Interviewer: How does a nanobody grip a surface where greasy side chains lie among charged and polar ones, which give up water only at a cost? That is the problem at this site on Pin1, a plant peptidyl-prolyl cis-trans isomerase.

The target: MASRDQVKASHILIKHQGSRRKASWKDPEGKIILTTTREAAVEQLKSIREDIVSGKANFEEVATRVSDCSSAKRGGDLGSFGRGQMQKPFEEATYALKVGDISDIVDTDSGVHIIKRTA

The starting nanobody: EVQLVESGGGLVQPGRSLTLSCAASGFSIKYFLMGWYRQAPGKQRELVAAIILTNTAYADSVKGRFTISRDNAKNSIYLQMNSLRPEDTALYYCARHDPDDGDEGSLVWGQGTQVTVSS

The predicted pose of the binder on its target:
């Protein structure tokens, strides 16, 4: 069996004024995104990360409500992917995680993320 | 059971202020996109203000006069309405955005509170 170096991950994305696409499923006109600074998005994700790692909140439930990615409807689940399939900062952060771990803040052209590696 | 209960509406003179409240039960508002909408007679329901985490957005017609806020401990959102005008007369609704559908049918609504601005 040929080994493929695949990972499985979920994420929470917060878009901001600097995001490549300034709209999402919950903010289709970008009314919130266009007024969100990158720094505010980072601080919001840090607070979310703290709540999740302390057990005050569930990653998938928060992703469903907060994430600006369409994967929100799947609890943030992006499924499996290999190298070369995601933006480089996202890929590198995911491969560096142990299964079950949640990343620090990851910055990409899409916005800012926290990533949970699930396989 | 999920419920949203609006209060604070009433009859006021132009130029005066009102504060609307929306108490949520059956879920925590902390991570939901929440909003105030209004519907004047013969008009479509329109977004007035929205809040998610610490980020807010406003309809152009109310910007600078209305302020949305939230209190997670009381599981409530508020709309401070200053410098009220006759065209602000409407039934005001609190709403929770459900992310799985992304259309207007995915919003959970309260019953509304009437605001009437008249001499």
């Amino acid at each position: 069996m040929a080994s493929r170096d695949q990972v499985k991950a979920s994420h929470i994305l917060i878009k901001h004024q600097g995001s490549r696409r300034k709209a999402s499923w919950k903010d289709p006109e970008g009314k919130i995104i266009l007024t969100t600074t990158r720094e505010a998005a980072v601080e919001q994700l840090k607070s979310i990360r703290e709540d999740i790692v302390s057990g005050k909140a569930n990653f998938e439930e928060v992703a469903t409500r907060v994430s600006d990615c369409s994967s929100a409807k799947r609890g943030g689940d992006l499924g499996s992917f290999g190298r070369g399939q995601m933006q480089k900062p996202f890929e590198e952060a995911t491969y560096a995680l142990k299964v079950g771990d949640i990343s620090d803040i990851v910055d990409t052209d899409s916005g800012v993320h926290i990533i949970k590696r699930t396989a | 059971e999920v419920q949203l209960v609006e209060s604070g509406g009433g009859l006021v003179q132009p130029g005066r202020s009102l504060t609307l409240s929306c108490a949520a039960s059956g879920f925590s508002i902390k991570y939901f996109l929440m909003g105030w909408y209004r519907q004047a007679p013969g008009k479509q329901r329109e977004l007035v203000a929205a809040i998610i985490l610490t980020n807010t957005a406003y309809a152009d017609s109310v910007k600078g006069r209305f302020t949305i806020s939230r209190d997670n401990a009381k599981n409530s959102i508020y709309l401070q309405m200053n410098s009220l005008r006759p065209e602000d007369t409407a039934l005001y609704y609190c709403a929770r955005h459900d992310p799985d559908d992304g259309d207007e049918g995915s919003l959970v609504w309260g019953q509304g509170t009437q605001v009437t601005v008249s001499s």

Designer: It has to match both shape and chemistry. All structures and binding effects here are computed predictions, with no laboratory measurement behind them. Numbering is sequential along each chain, not an antibody scheme.

Interviewer: What does tyrosine in place of the binder's Ala57, in CDR2, do?

Designer: Predicted affinity is essentially unchanged, so alanine stays. Alanine rests against Pin1's Lys31 and Ile32, while tyrosine touches only Lys31. The ring seems to find room but no new partner.

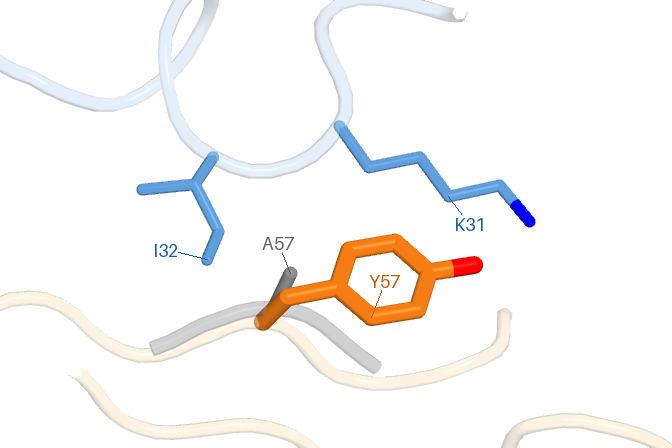
Tyrosine (orange) in place of Ala57 (gray), with target Lys31 and Ile32 (blue). The close-ups each come from a single predicted structure, whose polar contacts are dashed; the text goes by what most predictions agree on, which may be fewer bonds.

Interviewer: And histidine in place of Asn55, in the same loop?

Designer: That is expected to reduce affinity sharply. Asparagine lies against the target's Ile32 and Thr36 and hydrogen-bonds to Thr36 and Gln44. Histidine yields no reliable bound structure, perhaps because its ring is too bulky here.

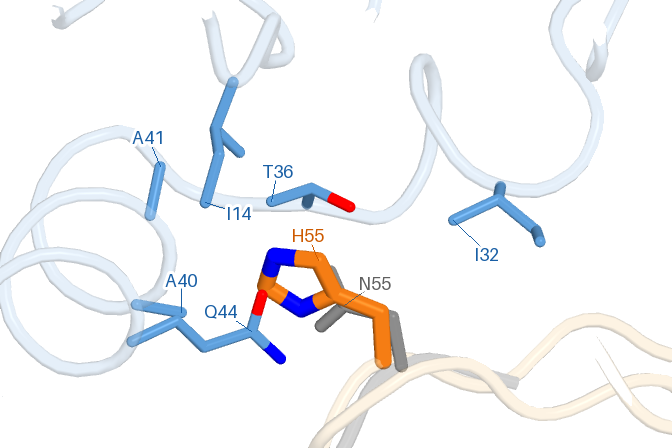
Histidine in place of Asn55, with target Ile32, Thr36 and Gln44.

Interviewer: What about phenylalanine in place of Pro99, in CDR3?

Designer: Predicted affinity is far lower. Proline touches Pin1's Trp25 and Thr64, and the variant cannot be placed with confidence. In this design, the loop may need proline's stiffness or lack room for the larger ring.

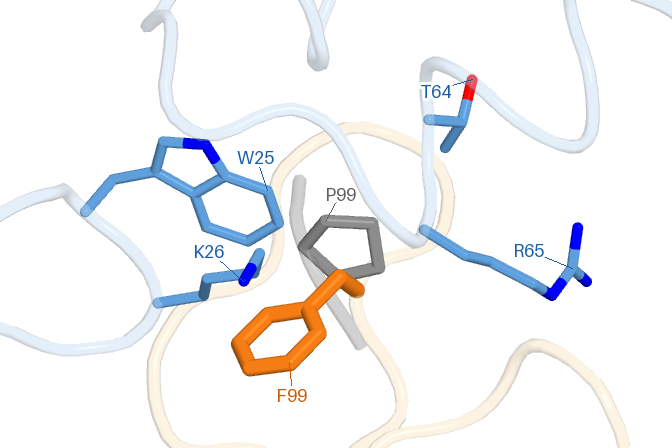
Phenylalanine in place of Pro99, with target Trp25 and Thr64.

Interviewer: In CDR1, phenylalanine in place of Tyr31?

Designer: It is expected to reduce affinity greatly. Tyrosine nestles among the target's Ile48, Ala57, Val62, Arg65 and Val66 and hydrogen-bonds to Asp51. Phenylalanine lacks only the hydroxyl, yet leaves the binding mode uncertain, which suggests that this bond anchors the ring.

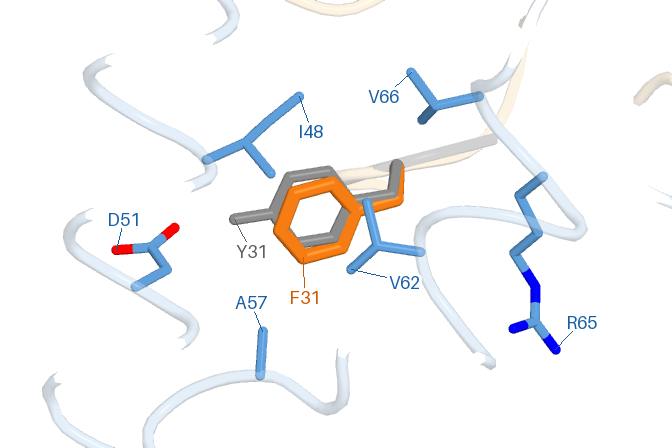
Phenylalanine in place of Tyr31, with target Ile48, Asp51, Val62 and Val66.

Interviewer: How does serine in place of Asn55 fare?

Designer: Predicted affinity is far higher, and this becomes the working design. Serine gives up asparagine's packing but keeps the hydrogen bonds to Pin1's Thr36 and Gln44. The binder's Leu53 now reaches target Val66, and its Gly102 backbone bonds to target Lys73. A shorter polar side chain may let the nanobody settle closer.

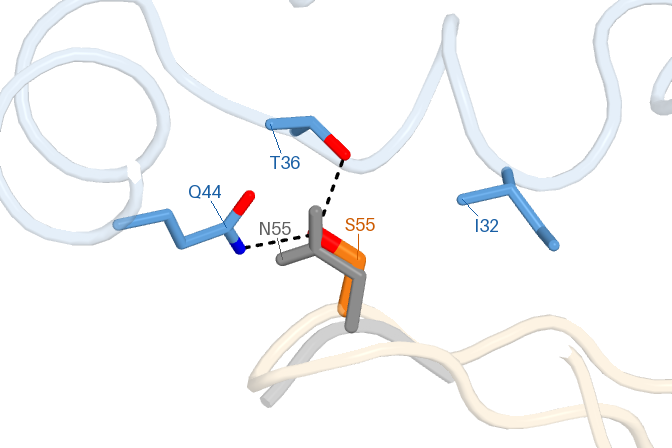
Serine in place of Asn55, with target Ile32, Thr36 and Gln44.

Interviewer: Valine in place of Leu53, also in CDR2?

Designer: Predicted affinity is lower. Leucine meets the target's Gln44, Ile48 and Val66, and the shorter valine misses Ile48. The binder's Tyr31 also loses target Ala57 and Arg65, and the bond to target Lys73 disappears, so leucine's reach probably helps seat the wider interface.

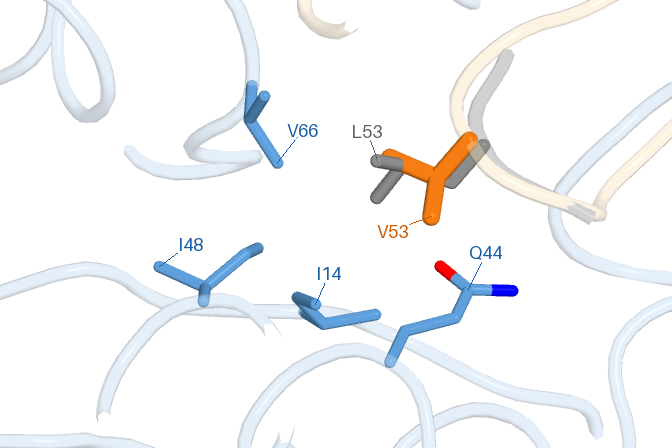
Valine in place of Leu53, with target Gln44, Ile48 and Val66.

Interviewer: Next door, serine in place of Ile52?

Designer: This change is expected to reduce affinity severely. Isoleucine sits against Pin1's Lys26, Ile32 and Val66, whereas serine gives no dependable complex. A small polar group is probably a poor cover for that largely greasy patch.

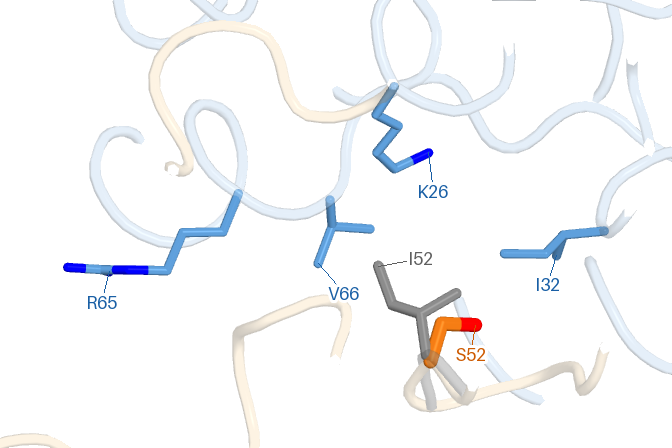
Serine in place of Ile52, overlaid on the earlier design's pose, with target Lys26, Ile32 and Val66.

Interviewer: And isoleucine in place of Thr54?

Designer: Predicted affinity is much lower. Threonine's hydrogen bond to the target's Gln44 becomes a simple touch, and the bond to target Lys73 goes too. Both side chains are branched, so the missing hydroxyl is a likely cause.

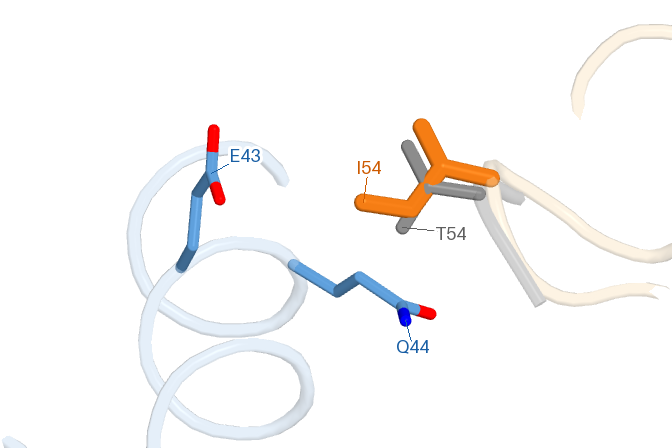
Isoleucine in place of Thr54, with target Glu43 and Gln44.

Interviewer: Over in CDR3, valine in place of His97?

Designer: Predicted affinity holds about level, and the change is not kept. Histidine contacts Pin1's Trp25 and Lys26, valine only Lys26. In possible compensation, the binder's Glu104 meets target Pro28, and its Gly105 makes a backbone-to-backbone hydrogen bond with target Trp25.

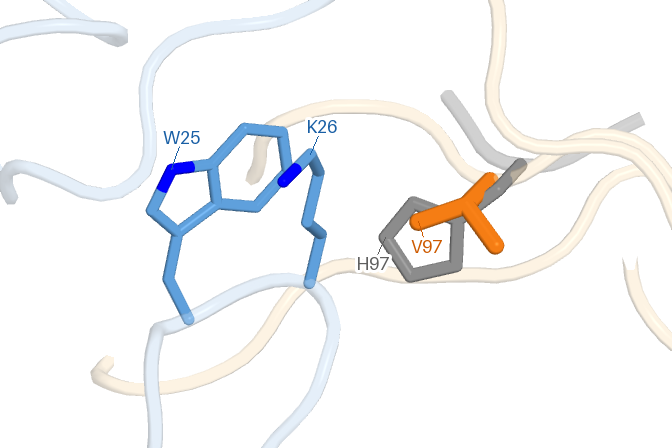
Valine in place of His97, with target Trp25 and Lys26.

Interviewer: What happens with valine in place of Ile52?

Designer: It is expected to reduce affinity, though less than serine does. One carbon shorter, valine keeps the target's Ile32 but loses Lys26 and Val66. The binder's Tyr31 and Gly102 shed the same contacts as with valine at 53. Size appears to matter along with greasiness.

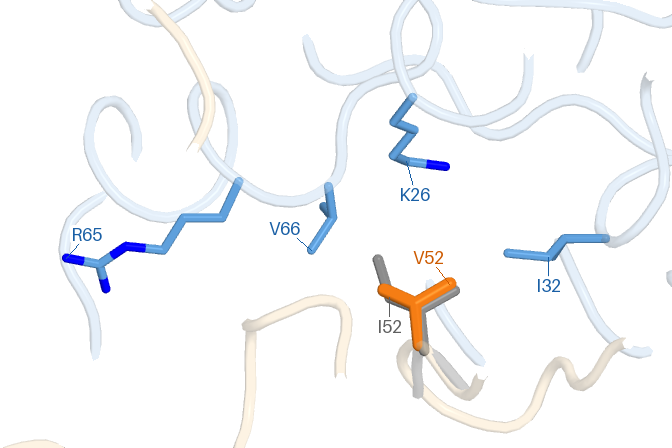
Valine in place of Ile52, with target Lys26, Ile32 and Val66.

Interviewer: Histidine in place of Thr54?

Designer: Predicted affinity is far lower. Histidine bonds to Pin1's Gln44 only through its backbone, and the bond to target Lys73 is lost. Like isoleucine, it seems unable to stand in for a compact hydroxyl-bearing side chain.

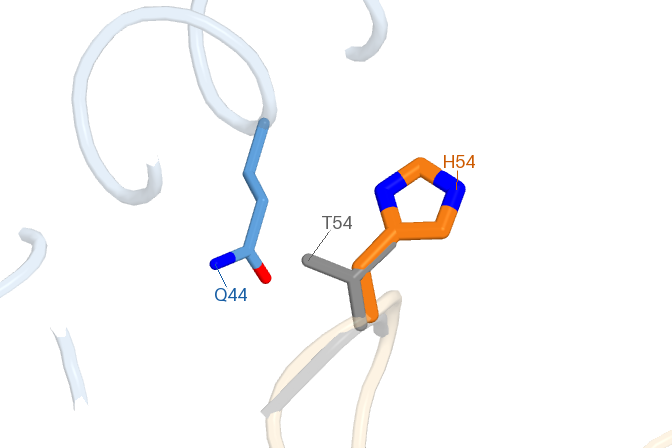
Histidine in place of Thr54, with target Gln44.

Interviewer: Further along CDR2, isoleucine in place of Thr56?

Designer: Little difference in affinity is expected, and threonine stays. The bond to Pin1's Lys73 drops out, but both residues hydrogen-bond to target Thr35 through the backbone, which probably explains the tolerance.

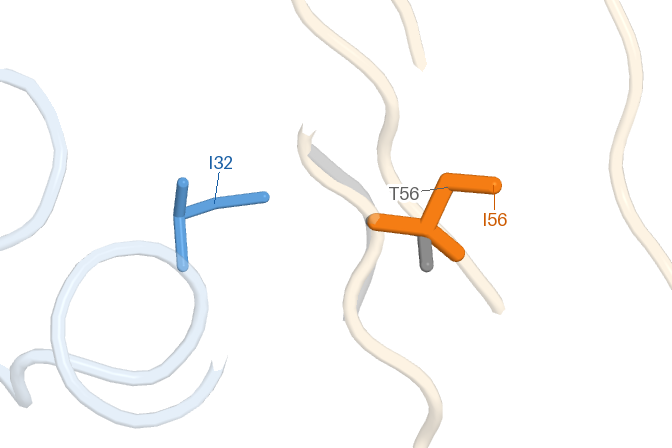
Isoleucine in place of Thr56, with target Ile32.

Interviewer: What of tyrosine in place of Ser55?

Designer: That is expected to reduce affinity steeply. Serine bonds to the target's Thr36 and Gln44, while tyrosine leaves no trustworthy bound arrangement. As with histidine here, crowding is a plausible reason.

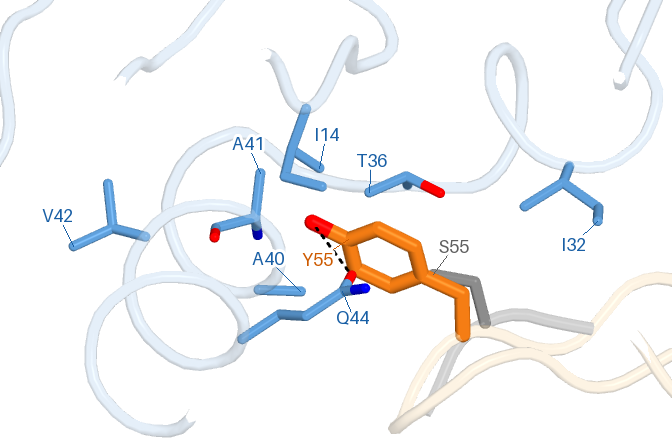
Tyrosine in place of Ser55, with target Ile32, Thr36 and Gln44.

Interviewer: In CDR3, methionine in place of Gly102?

Designer: Predicted affinity is lower. Glycine's backbone bond to Pin1's Lys73 is lost, and methionine finds no lasting contact. The loop may need glycine's flexibility here.

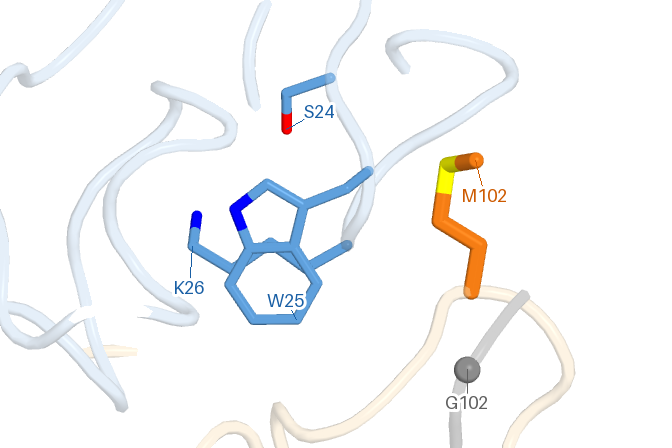
Methionine in place of Gly102, with the old binder overlaid on the new pose and target Ser24, Trp25 and Lys26.

Interviewer: And phenylalanine in place of Gly105?

Designer: It is expected to enhance affinity, and joins Ser55 in the working design. Glycine has no stable contact, whereas the ring lies against the target's Trp25, Lys26 and Pro28. Tryptophan, proline and the carbon stem of lysine offer nonpolar surface that should suit an aromatic group.

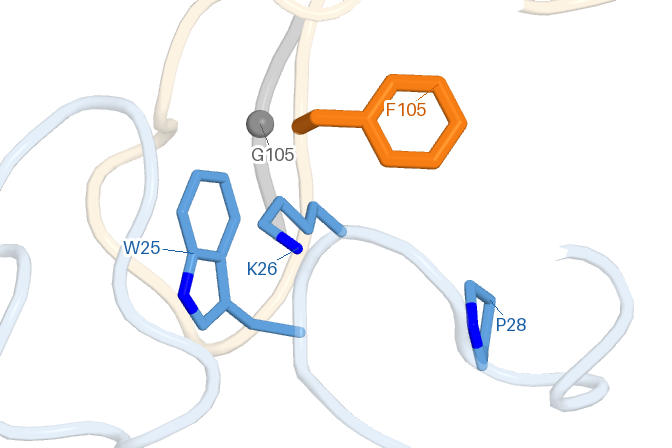
Phenylalanine in place of Gly105, with target Trp25, Lys26 and Pro28.

Interviewer: How about threonine in place of His97?

Designer: Predicted affinity is higher, so this is carried forward too. With Phe105 in the binder, histidine no longer has a steady hold on Pin1, and threonine only grazes target Lys26. The contacts do not explain the gain.

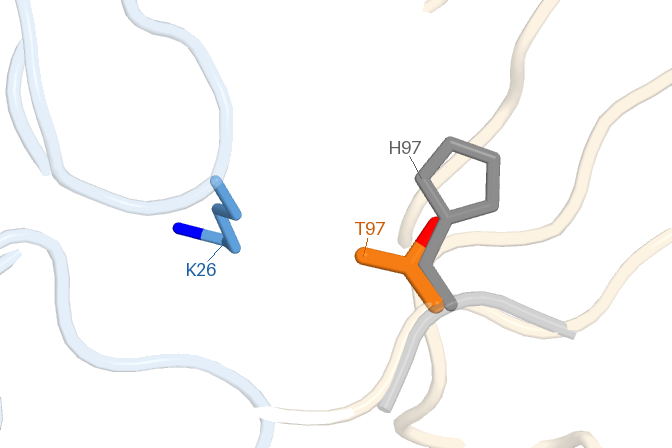
Threonine in place of His97, with target Lys26.

Interviewer: On this working design, what does phenylalanine in place of Pro99 do?

Designer: Predicted affinity is about the same, and proline stays. Proline now touches only Pin1's Trp25. Phenylalanine adds target Ala72 and Lys73, and the binder's Asp103 forms a salt bridge with that lysine, without net benefit. The same change fares far worse in the starting design, so its cost seems to depend on the rest of the binder.

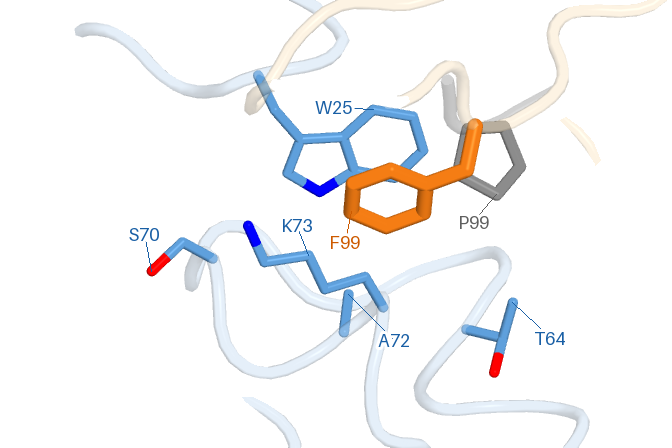
Phenylalanine in place of Pro99, with target Trp25, Ala72 and Lys73.

Interviewer: Which design comes out best overall?

Designer: The one carrying Ser55, Thr97 and Phe105, whose predicted affinity is far higher than the starting nanobody's.

Its sequence: EVQLVESGGGLVQPGRSLTLSCAASGFSIKYFLMGWYRQAPGKQRELVAAIILTSTAYADSVKGRFTISRDNAKNSIYLQMNSLRPEDTALYYCARTDPDDGDEFSLVWGQGTQVTVSS

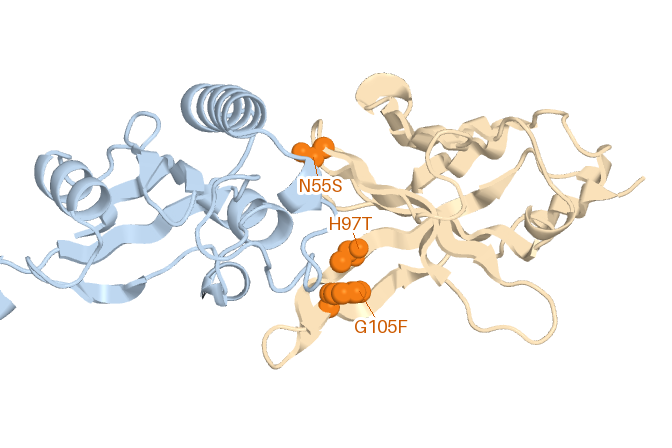
The final complex, with Pin1 pale blue, the nanobody pale orange and the side chains that differ from the start as orange spheres.

Interviewer: So what does this target want from a binder?

Designer: The predictions favor close nonpolar packing alongside well-placed hydroxyls. In CDR1, that means tyrosine at 31, with its ring against Pin1's helices and its hydroxyl at target Asp51. The binder's Lys30 pairs with that aspartate and its Phe32 leans on target Arg65, though no variant tests either.

In CDR2, they favor isoleucine at 52 and leucine at 53, long enough between them to cover the target's Ile32, Ile48 and Val66. Beside these belong small hydrogen-bonding residues, threonine at 54 and serine at 55, facing target Gln44 and Thr36. In CDR3, they favor an aromatic ring at 105 against target Trp25, Lys26 and Pro28, with threonine at 97 and glycine at 102.

They argue against shortening 52 or 53, adding bulk at 54, 55 or 102, and removing the hydroxyl at 31. Positions 56 and 57 each tolerate the one change tried, while tolerance at 99 appears to depend on the surrounding design.